User: The target is a DUF47 family protein from Sulfuracidifex.

Target sequence: MSMSDIKVSRILFEFETIIKDHSFYLDELQNMIEIPEFDVEKAERLIKRMRRVRRDLERGINVITQNVESMSETNMKEEALGILNYLMTVGLKEEKEMLMQLKDSLTKRGIQNDLEKDVDQIQRILNNISRFSF

Starting binder: HLTKEELKELKEFLEKRIDRLESFLEVLKEQFDKFAKRLEKAINSDSGLSKEEKEETIKSHKEAMKNIKPIFKRIEQIKENVKKELEEVEEKLN

Predicted structure:
């Protein structure tokens, strides 16, 4: 087992919890967008929680993208690539789209926000993943 | 080349890996189902679409979402490959 195998193995173990947390916050984000009454404090707390989860995802994705080509364990390498493909296709793409909707909703309500930075961060992560063939 | 103790450690590692792959696959399938439901809900809430247009859009998205099934199938295959490795280790321990 190579050092790259060990590094990626730890990230794969962590991703189960991180992906569950991410999906939970996507549910909360959708509910917030759909409710006519808008709670600014709830929105700020949700955005901070999503930023923490996204930071954990980005760190794990970077470990995978930096190590996957050096991995010697074929099954683990294929698992890592499959999860990157899932995150690109579903997880992060969905988050980006929902954050754009939240940004539009806040703008219509006259509420100042910096969500373009979050959208830009997600796009950079997606660009990094897109280097790989699935 | 592995000792009996090393084979026992490998067996336990492979068993944990199978359990993790099963749990992770369940998590991914649940999140995909939630994604599909969120998308359908958003389409149904679009006042700019007729009922027929909403139905066609949902149908089109369901067809496009079939592209996710290969990811699940690949993870299932990895689980089966790890199960075969476990069987080989168990045979060496007998």
């Amino acid at each position: 087992m190579s050092m790259s195998d060990i590094k990626v193995s730890r990230i794969l173990f962590e991703f189960e919890t991180i992906i569950k947390d991410h999906s939970f916050y996507l549910d909360e984000l959708q509910n917030m967008i759909e409710i006519p009454e808008f709670d600014v404090e709830k929105a700020e707390r949700l955005i901070k929680r999503m930023r923490r989860v996204r930071r954990d995802l980005e760190r794990g994705i970077n470990v995978i993208t930096q190590n996957v080509e050096s991995m010697s364990e074929t099954n683990m390498k294929e698992e890592a690539l499959g999860i990157l493909n899932y995150l690109m296709t579903v997880g992060l793409k969905e988050e980006k789209e929902m954050l754009m909707q939240l940004k539009d909703s806040l703008t219509k309500r006259g509420i100042q926000n910096d969500l373009e930075k979050d959208v830009d961060q997600i796009q950079r992560i997606l660009n990094n993943i897109s280097r790989f063939s699935f | 080349h592995l000792t009996k103790e090393e084979l026992k450690e490998l067996k336990e590692f492979l068993e944990k890996r199978i359990d993790r792959l099963e749990s992770f696959l369940e998590v991914l399938k649940e999140q995909f189902d939630k994604f599909a439901k969120r998308l359908e809900k958003a389409i149904n809430s679009d006042s700019g679409l007729s009922k027929e247009e909403k139905e066609e859009t949902i149908k089109s998205h369901k067809e496009a979402m079939k592209n996710i099934k290969p990811i699940f199938k690949r993870i299932e295959q990895i689980k089966e490959n790890v199960k075969k490795e476990l069987e080989e280790v168990e045979e060496k321990l007998n």

Advisor: Every structure and effect discussed here is a computed prediction, with no experimental confirmation.

User: After R20→Y and R38→H, is the binder predicted to attach better than before?

Advisor: No, it is predicted to attach less well. Both positions lie in the binder's first helix. Y20 still reaches target E79, but a hydrogen bond replaces the salt bridge. H38 stays beside target Q30 and M98 while losing the bridges to D27 and E94. Removing positive charge from these acidic patches may be the cost.

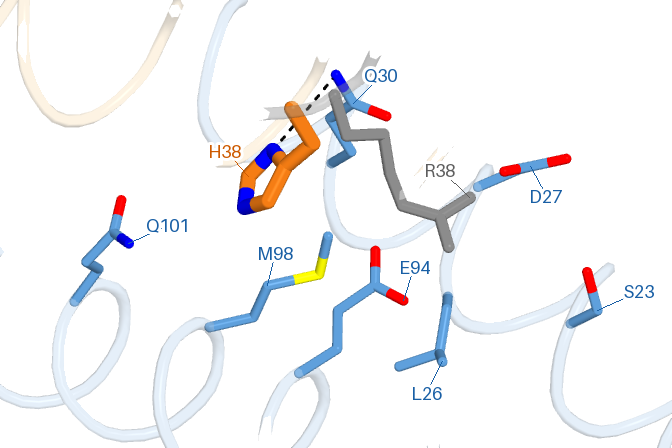
R38→H near target D27, Q30 and E94, with the old side chain gray, the new one orange and target residues blue. Each close-up shows one of several predicted models, with close polar atoms joined by dashes; the text counts only contacts that most of the models share.

User: Compared with the starting design, does the R17→Q, I71→R mutant have improved predicted binding?

Advisor: No, it declines sharply, and the mutant cannot be placed reliably. R17 in the first helix bridged to target E79, while I71 in the second lay against target G82, N85 and Y86. A long, charged arginine may fit that uncharged patch poorly, though either mutation could be responsible.

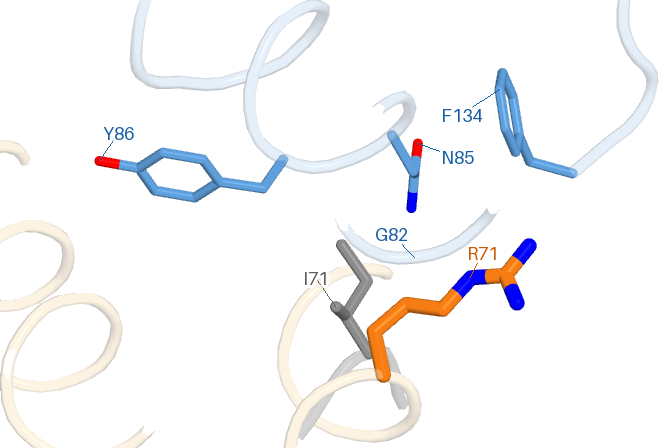
I71→R near target G82, N85 and Y86.

User: Say whether L28→K with R74→N raises predicted binding.

Advisor: It doesn't; it lowers it greatly, leaving no trustworthy model of the complex. The binder's L28 nestled against target I19 and Y86, and its R74 rested on target E78. Lysine plausibly brings an unwelcome charge into a hydrophobic contact, and asparagine may be too short to replace arginine.

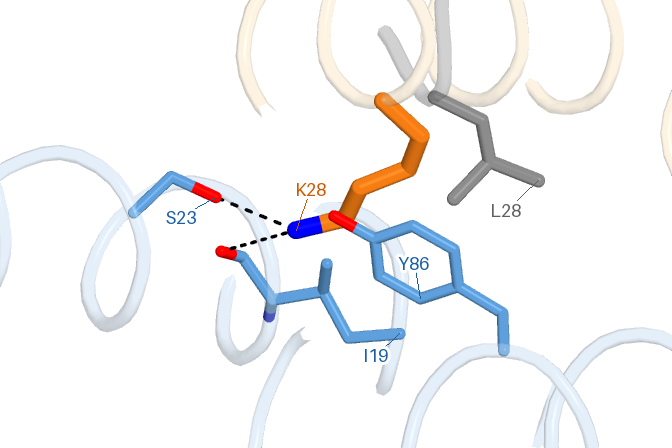
L28→K near target I19, S23 and Y86.

User: Is predicted binding preserved in the I71→V, I78→V mutant?

Advisor: Preserved and improved, making this the current lead. Each mutation trims one carbon from the second helix. V71 keeps target N85 and Y86 but releases G82, and V78 keeps N75, E78 and E79. Binder R74 and I75 gain contacts with target L81 and G82 respectively, so the smaller side chains may let the helix settle more snugly.

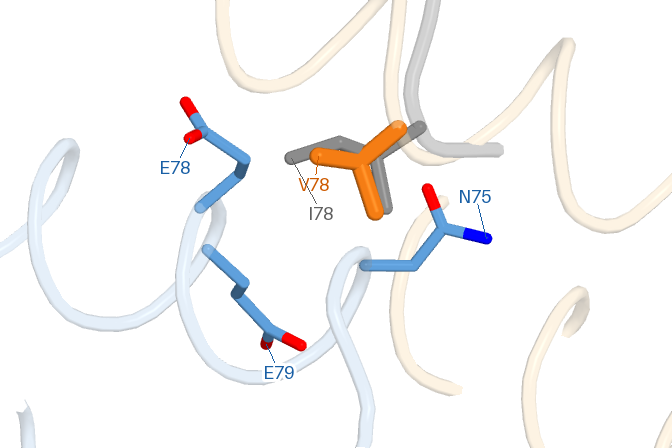
I78→V near target N75, E78 and E79.

User: With R20→E and I68→E, is the binder expected to attach better?

Advisor: No, less well, and it moves in the model. Position 20 trades its bridge to target E79 for a like charge near target E16. In the second helix, I68 lay against target Y86 and T89, whereas glutamate only grazes N85 and T89. Repulsion and lost hydrophobic contact probably both contribute.

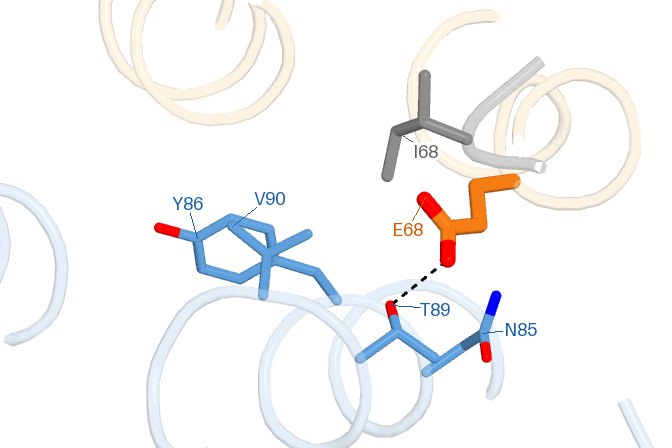
I68→E near target N85, Y86 and T89.

User: Against the current lead, does the R20→S, R38→K mutant have improved predicted binding?

Advisor: No, it declines. The short S20 loses target F13 and E79, merely brushing E16 and K20. The binder's K38 bonds to target Q30 and E94 but lacks arginine's bridge to D27. The binder also repositions, its R17 switching from target E79 to E16, so the loss may be spread over several sites.

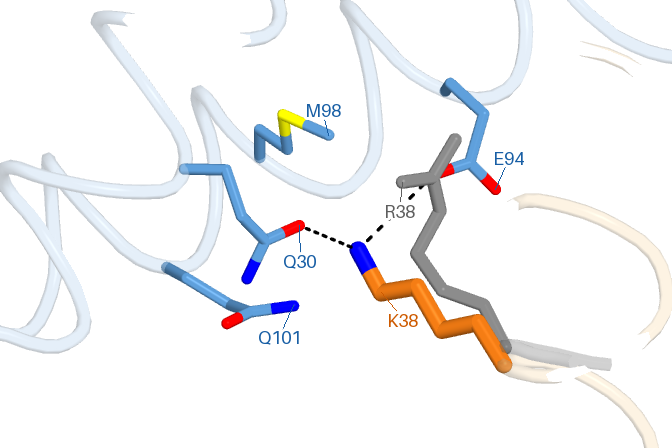
R38→K near target Q30 and E94, with the old binder overlaid on the new pose.

User: Say whether L28→N with K41→H raises predicted binding.

Advisor: It doesn't; it lowers it. N28 hydrogen-bonds to target Y86 but gives up leucine's contact with I19. Further along the first helix, H41 loses lysine's salt bridge to target E34. A polar residue at 28 seems a poor substitute for leucine, although the missing bridge could matter as much.

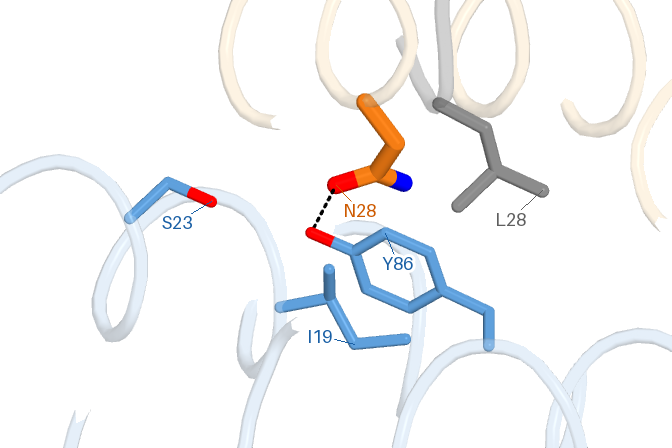
L28→N near target I19, S23 and Y86.

User: Is predicted binding preserved in the L21→M, R38→K mutant?

Advisor: Yes, essentially preserved, so the current lead stays. L21 in the first helix leaned on target E79, while methionine only skims E16 in a rearranged complex. K38 again holds target Q30 and E94 without D27. This suggests lysine is tolerable here, and that R20→S may have driven the earlier decline.

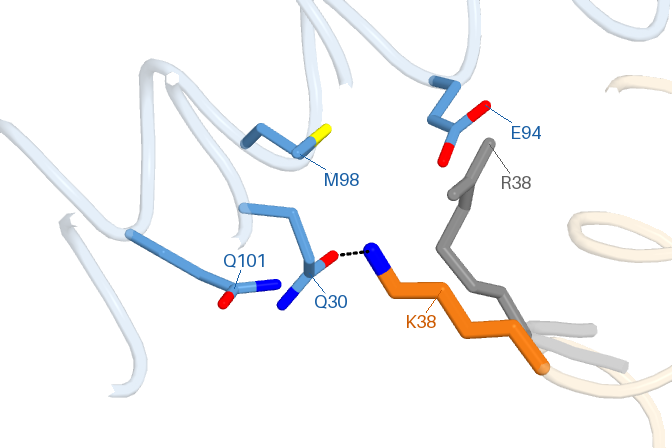
R38→K near target Q30, E94 and M98, with the old binder overlaid on the new pose.

User: After V27→P and E85→I, is the binder predicted to attach better?

Advisor: No, far less well, and no dependable arrangement emerges. V27 sat against target E16 and K20. Binder E85 hydrogen-bonded to target N75, despite a like charge at nearby E73. Proline lacks the backbone hydrogen a helix needs, so distortion midway along the first helix is a likely cause, though the mutations are not separated.

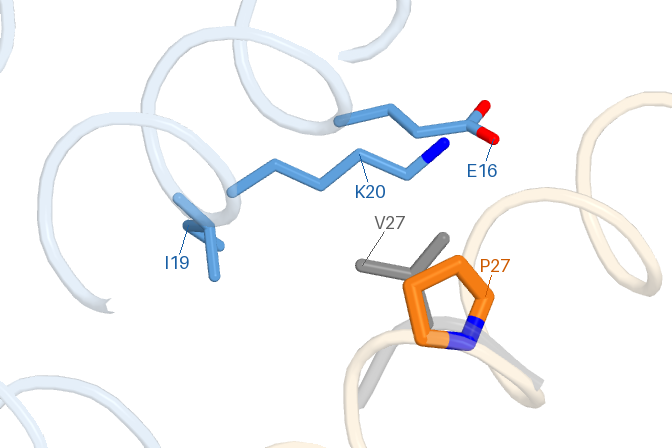
V27→P near target E16, I19 and K20, with the mutant overlaid on the earlier pose.

User: Compared with the current lead, does the R38→L, V82→L mutant have improved predicted binding?

Advisor: Yes, it improves, and this becomes the current lead. L38 gives up the bridges to target D27 and E94 and lies against E97 and M98. In the second helix, L82 touches target N75 as valine did. Binder F24 gains target Y86, and F35 gains K93. Better nonpolar packing may outweigh the lost bridges.

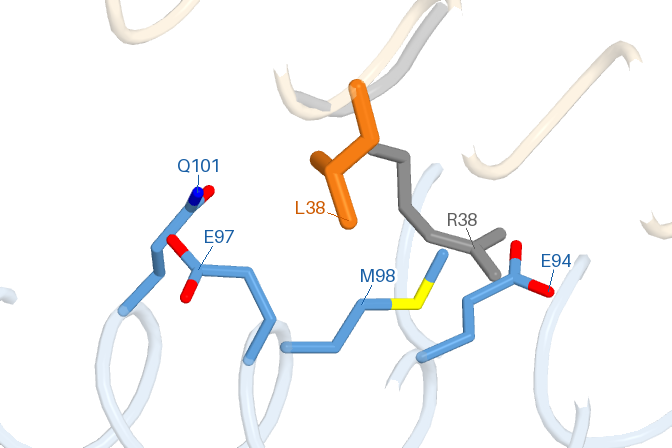
R38→L near target E94, E97 and M98, with the old binder overlaid on the new pose.

User: Say whether R20→Q with R74→I raises predicted binding.

Advisor: It doesn't; predicted binding is flat, and neither mutation is kept. Q20 loses the bridge to target E79 and hardly reaches E16. I74 lies against target E78 and E79 without arginine's bridge to E78. As the binder moves, its R17 picks up target F13 and E16, which may compensate. These two bridges appear replaceable.

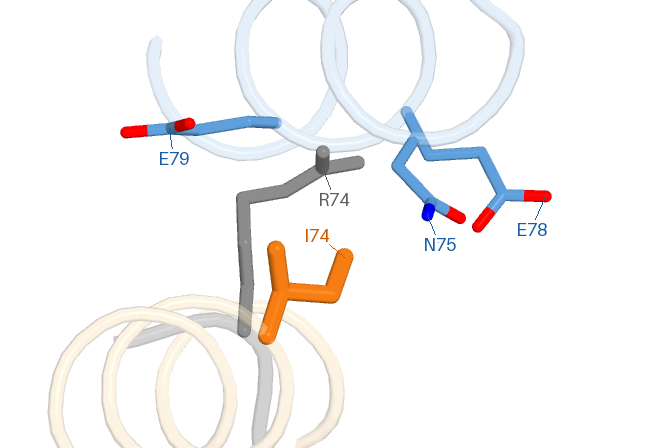
R74→I near target N75, E78 and E79, with the old binder overlaid on the new pose.

User: Is predicted binding preserved in the K41→R, N81→E mutant?

Advisor: No, it is greatly reduced. K41 bridged to target E34, and N81 in the second helix hydrogen-bonded to target N75. Neither replacement holds a lasting contact, and the displaced binder loses other salt bridges. Glutamate may be unwelcome in a region flanked by target E73, E78 and E79.

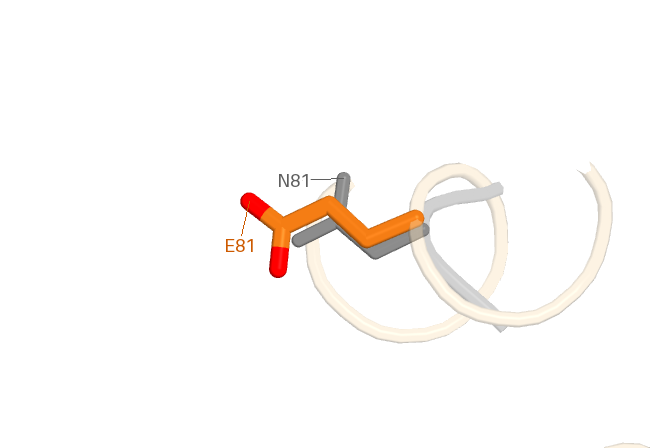
N81→E with the old binder overlaid on the new pose and no target residue close enough to draw.

User: With L21→V and K41→R, is the binder expected to attach better?

Advisor: Yes, far better, making this the current lead. V21 still touches target E79, and R41 keeps the bridge to target E34, so the local contacts explain little. Elsewhere, binder F13, K16 and R20 all gain contact with target F13, perhaps because the smaller valine lets the first helix reseat. R41's presence here also points to N81→E as the previous mutant's likelier problem.

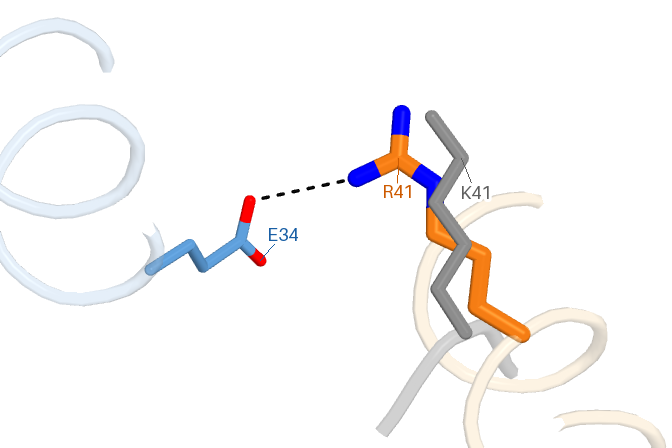
K41→R near target E34, with the old binder overlaid on the new pose.

User: Against the current lead, does the L38→R, A64→Q mutant have improved predicted binding?

Advisor: No, it declines. L38 now rests on target Q30, while arginine adds hydrogen bonds to S23 and bridges to D27 and E94. In the second helix, A64 skimmed target V90 and E94, and glutamine finds no partner. The binder slides, and its F13 and K16 leave target F13, so local gains may come at a distant cost.

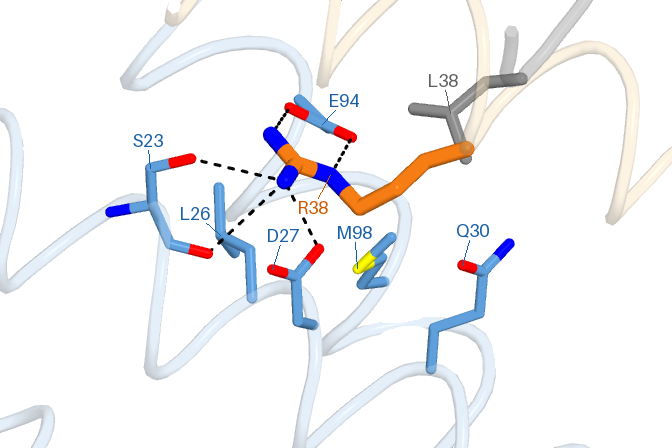
L38→R near target S23, D27, Q30 and E94, with the old binder overlaid on the new pose.

User: Say whether S60→N with K66→E raises predicted binding.

Advisor: It doesn't; it stays about level, and the current lead stands. Both lie in the second helix. S60 grazed target E94 and E97, and asparagine grazes only E97. Position 66 makes no consistent contact with either charge. Such peripheral sites probably have little influence.

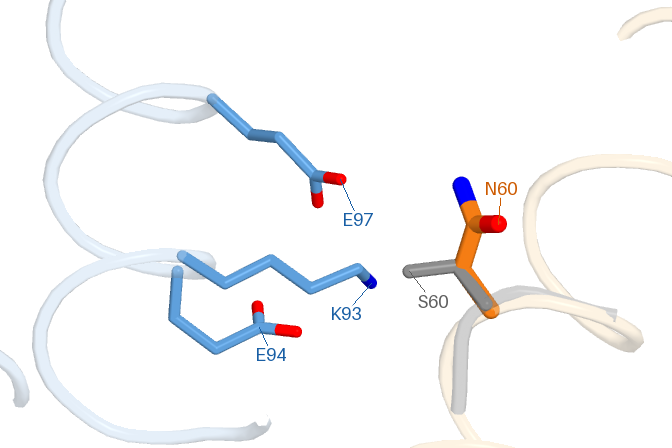
S60→N near target K93, E94 and E97.

User: Is predicted binding preserved in the S23→N, V27→F mutant?

Advisor: No, it falls steeply. Binder S23 touched target E16 and hydrogen-bonded to K20, and asparagine does neither. F27 meets target I19 and K20 as valine did, but its bulk may push the first helix out of place. Binder F13 and K16 again lose target F13.

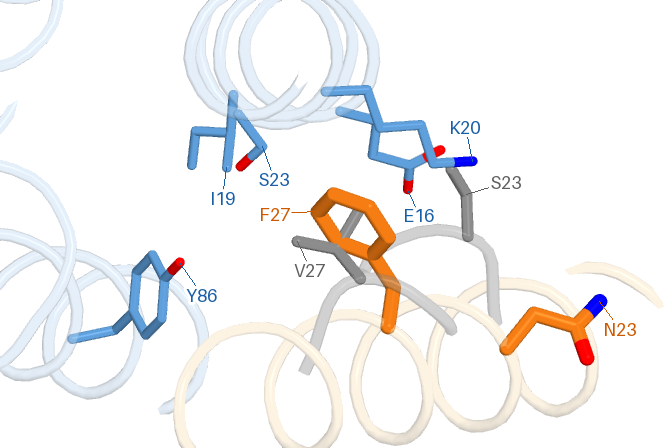
V27→F and S23→N near target E16, I19 and K20.

User: After D19→K and L38→K, is the binder predicted to attach better?

Advisor: No, far less well. D19 in the first helix only brushed target E16, and lysine forms no bridge there. K38 exchanges leucine's contact with target Q30 for bridges to D27 and E94, but the binder shifts and its F13 and K16 leave target F13. As with arginine, pairing these charges may favor a poorer overall placement, though D19→K could contribute.

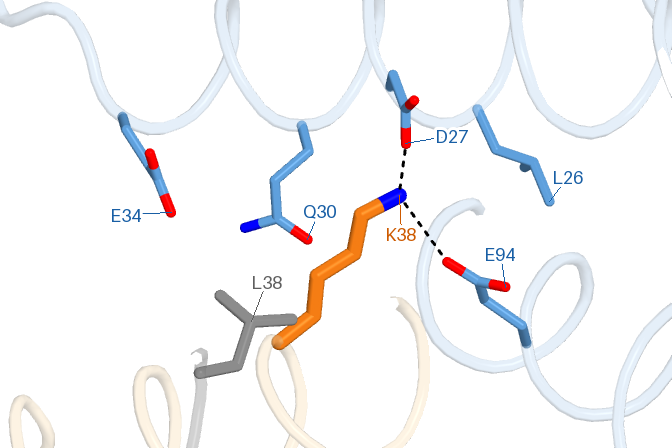
L38→K near target D27, Q30 and E94.

User: Which design is best overall?

Advisor: The one carrying L21→V, R38→L, K41→R, I71→V, I78→V and V82→L. Its predicted binding is far better than the starting design's, and its interface is modelled with confidence.

Final binder: HLTKEELKELKEFLEKRIDRVESFLEVLKEQFDKFAKLLERAINSDSGLSKEEKEETIKSHKEAMKNIKPVFKRIEQVKENLKKELEEVEEKLN

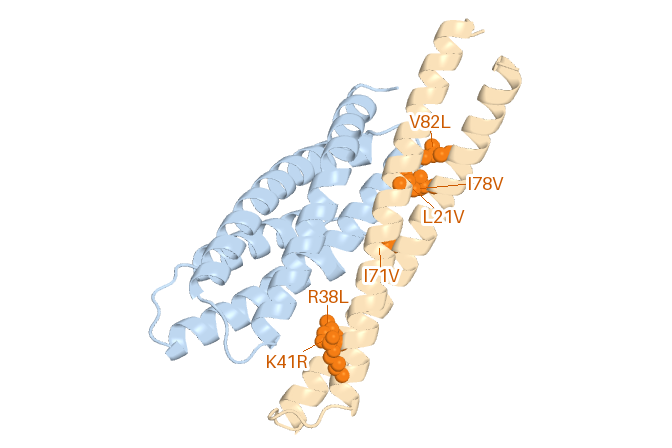
The final complex, with the target pale blue, the binder pale orange and side chains that differ from the start as orange spheres.

User: What does this target want from a binder?

Advisor: The predictions favor a hydrophobic core, with binder F24, V27, L28, F35, I68 and V71 covering target I19, I83, Y86 and V90. They also favor binder F13, K16 and R20 gathered around target F13. Compact valines suit binder positions 21, 71 and 78, and leucine suits 38, although mutations came in pairs, so individual credit is uncertain.

Around that core, the favored binder pairs its R17, R20, K34, R41 and R74 with target E73, E79, D27, E34 and E78 respectively. Its small polar S23 and N81 hydrogen-bond to target K20 and N75.

The predictions argue against polar or charged residues at binder positions 28, 68 and 71, proline or a bulky ring at 27, and glutamate at 20 or 81. Extra salt bridges at 38 seem a poor trade when the binder loses its hold on target F13.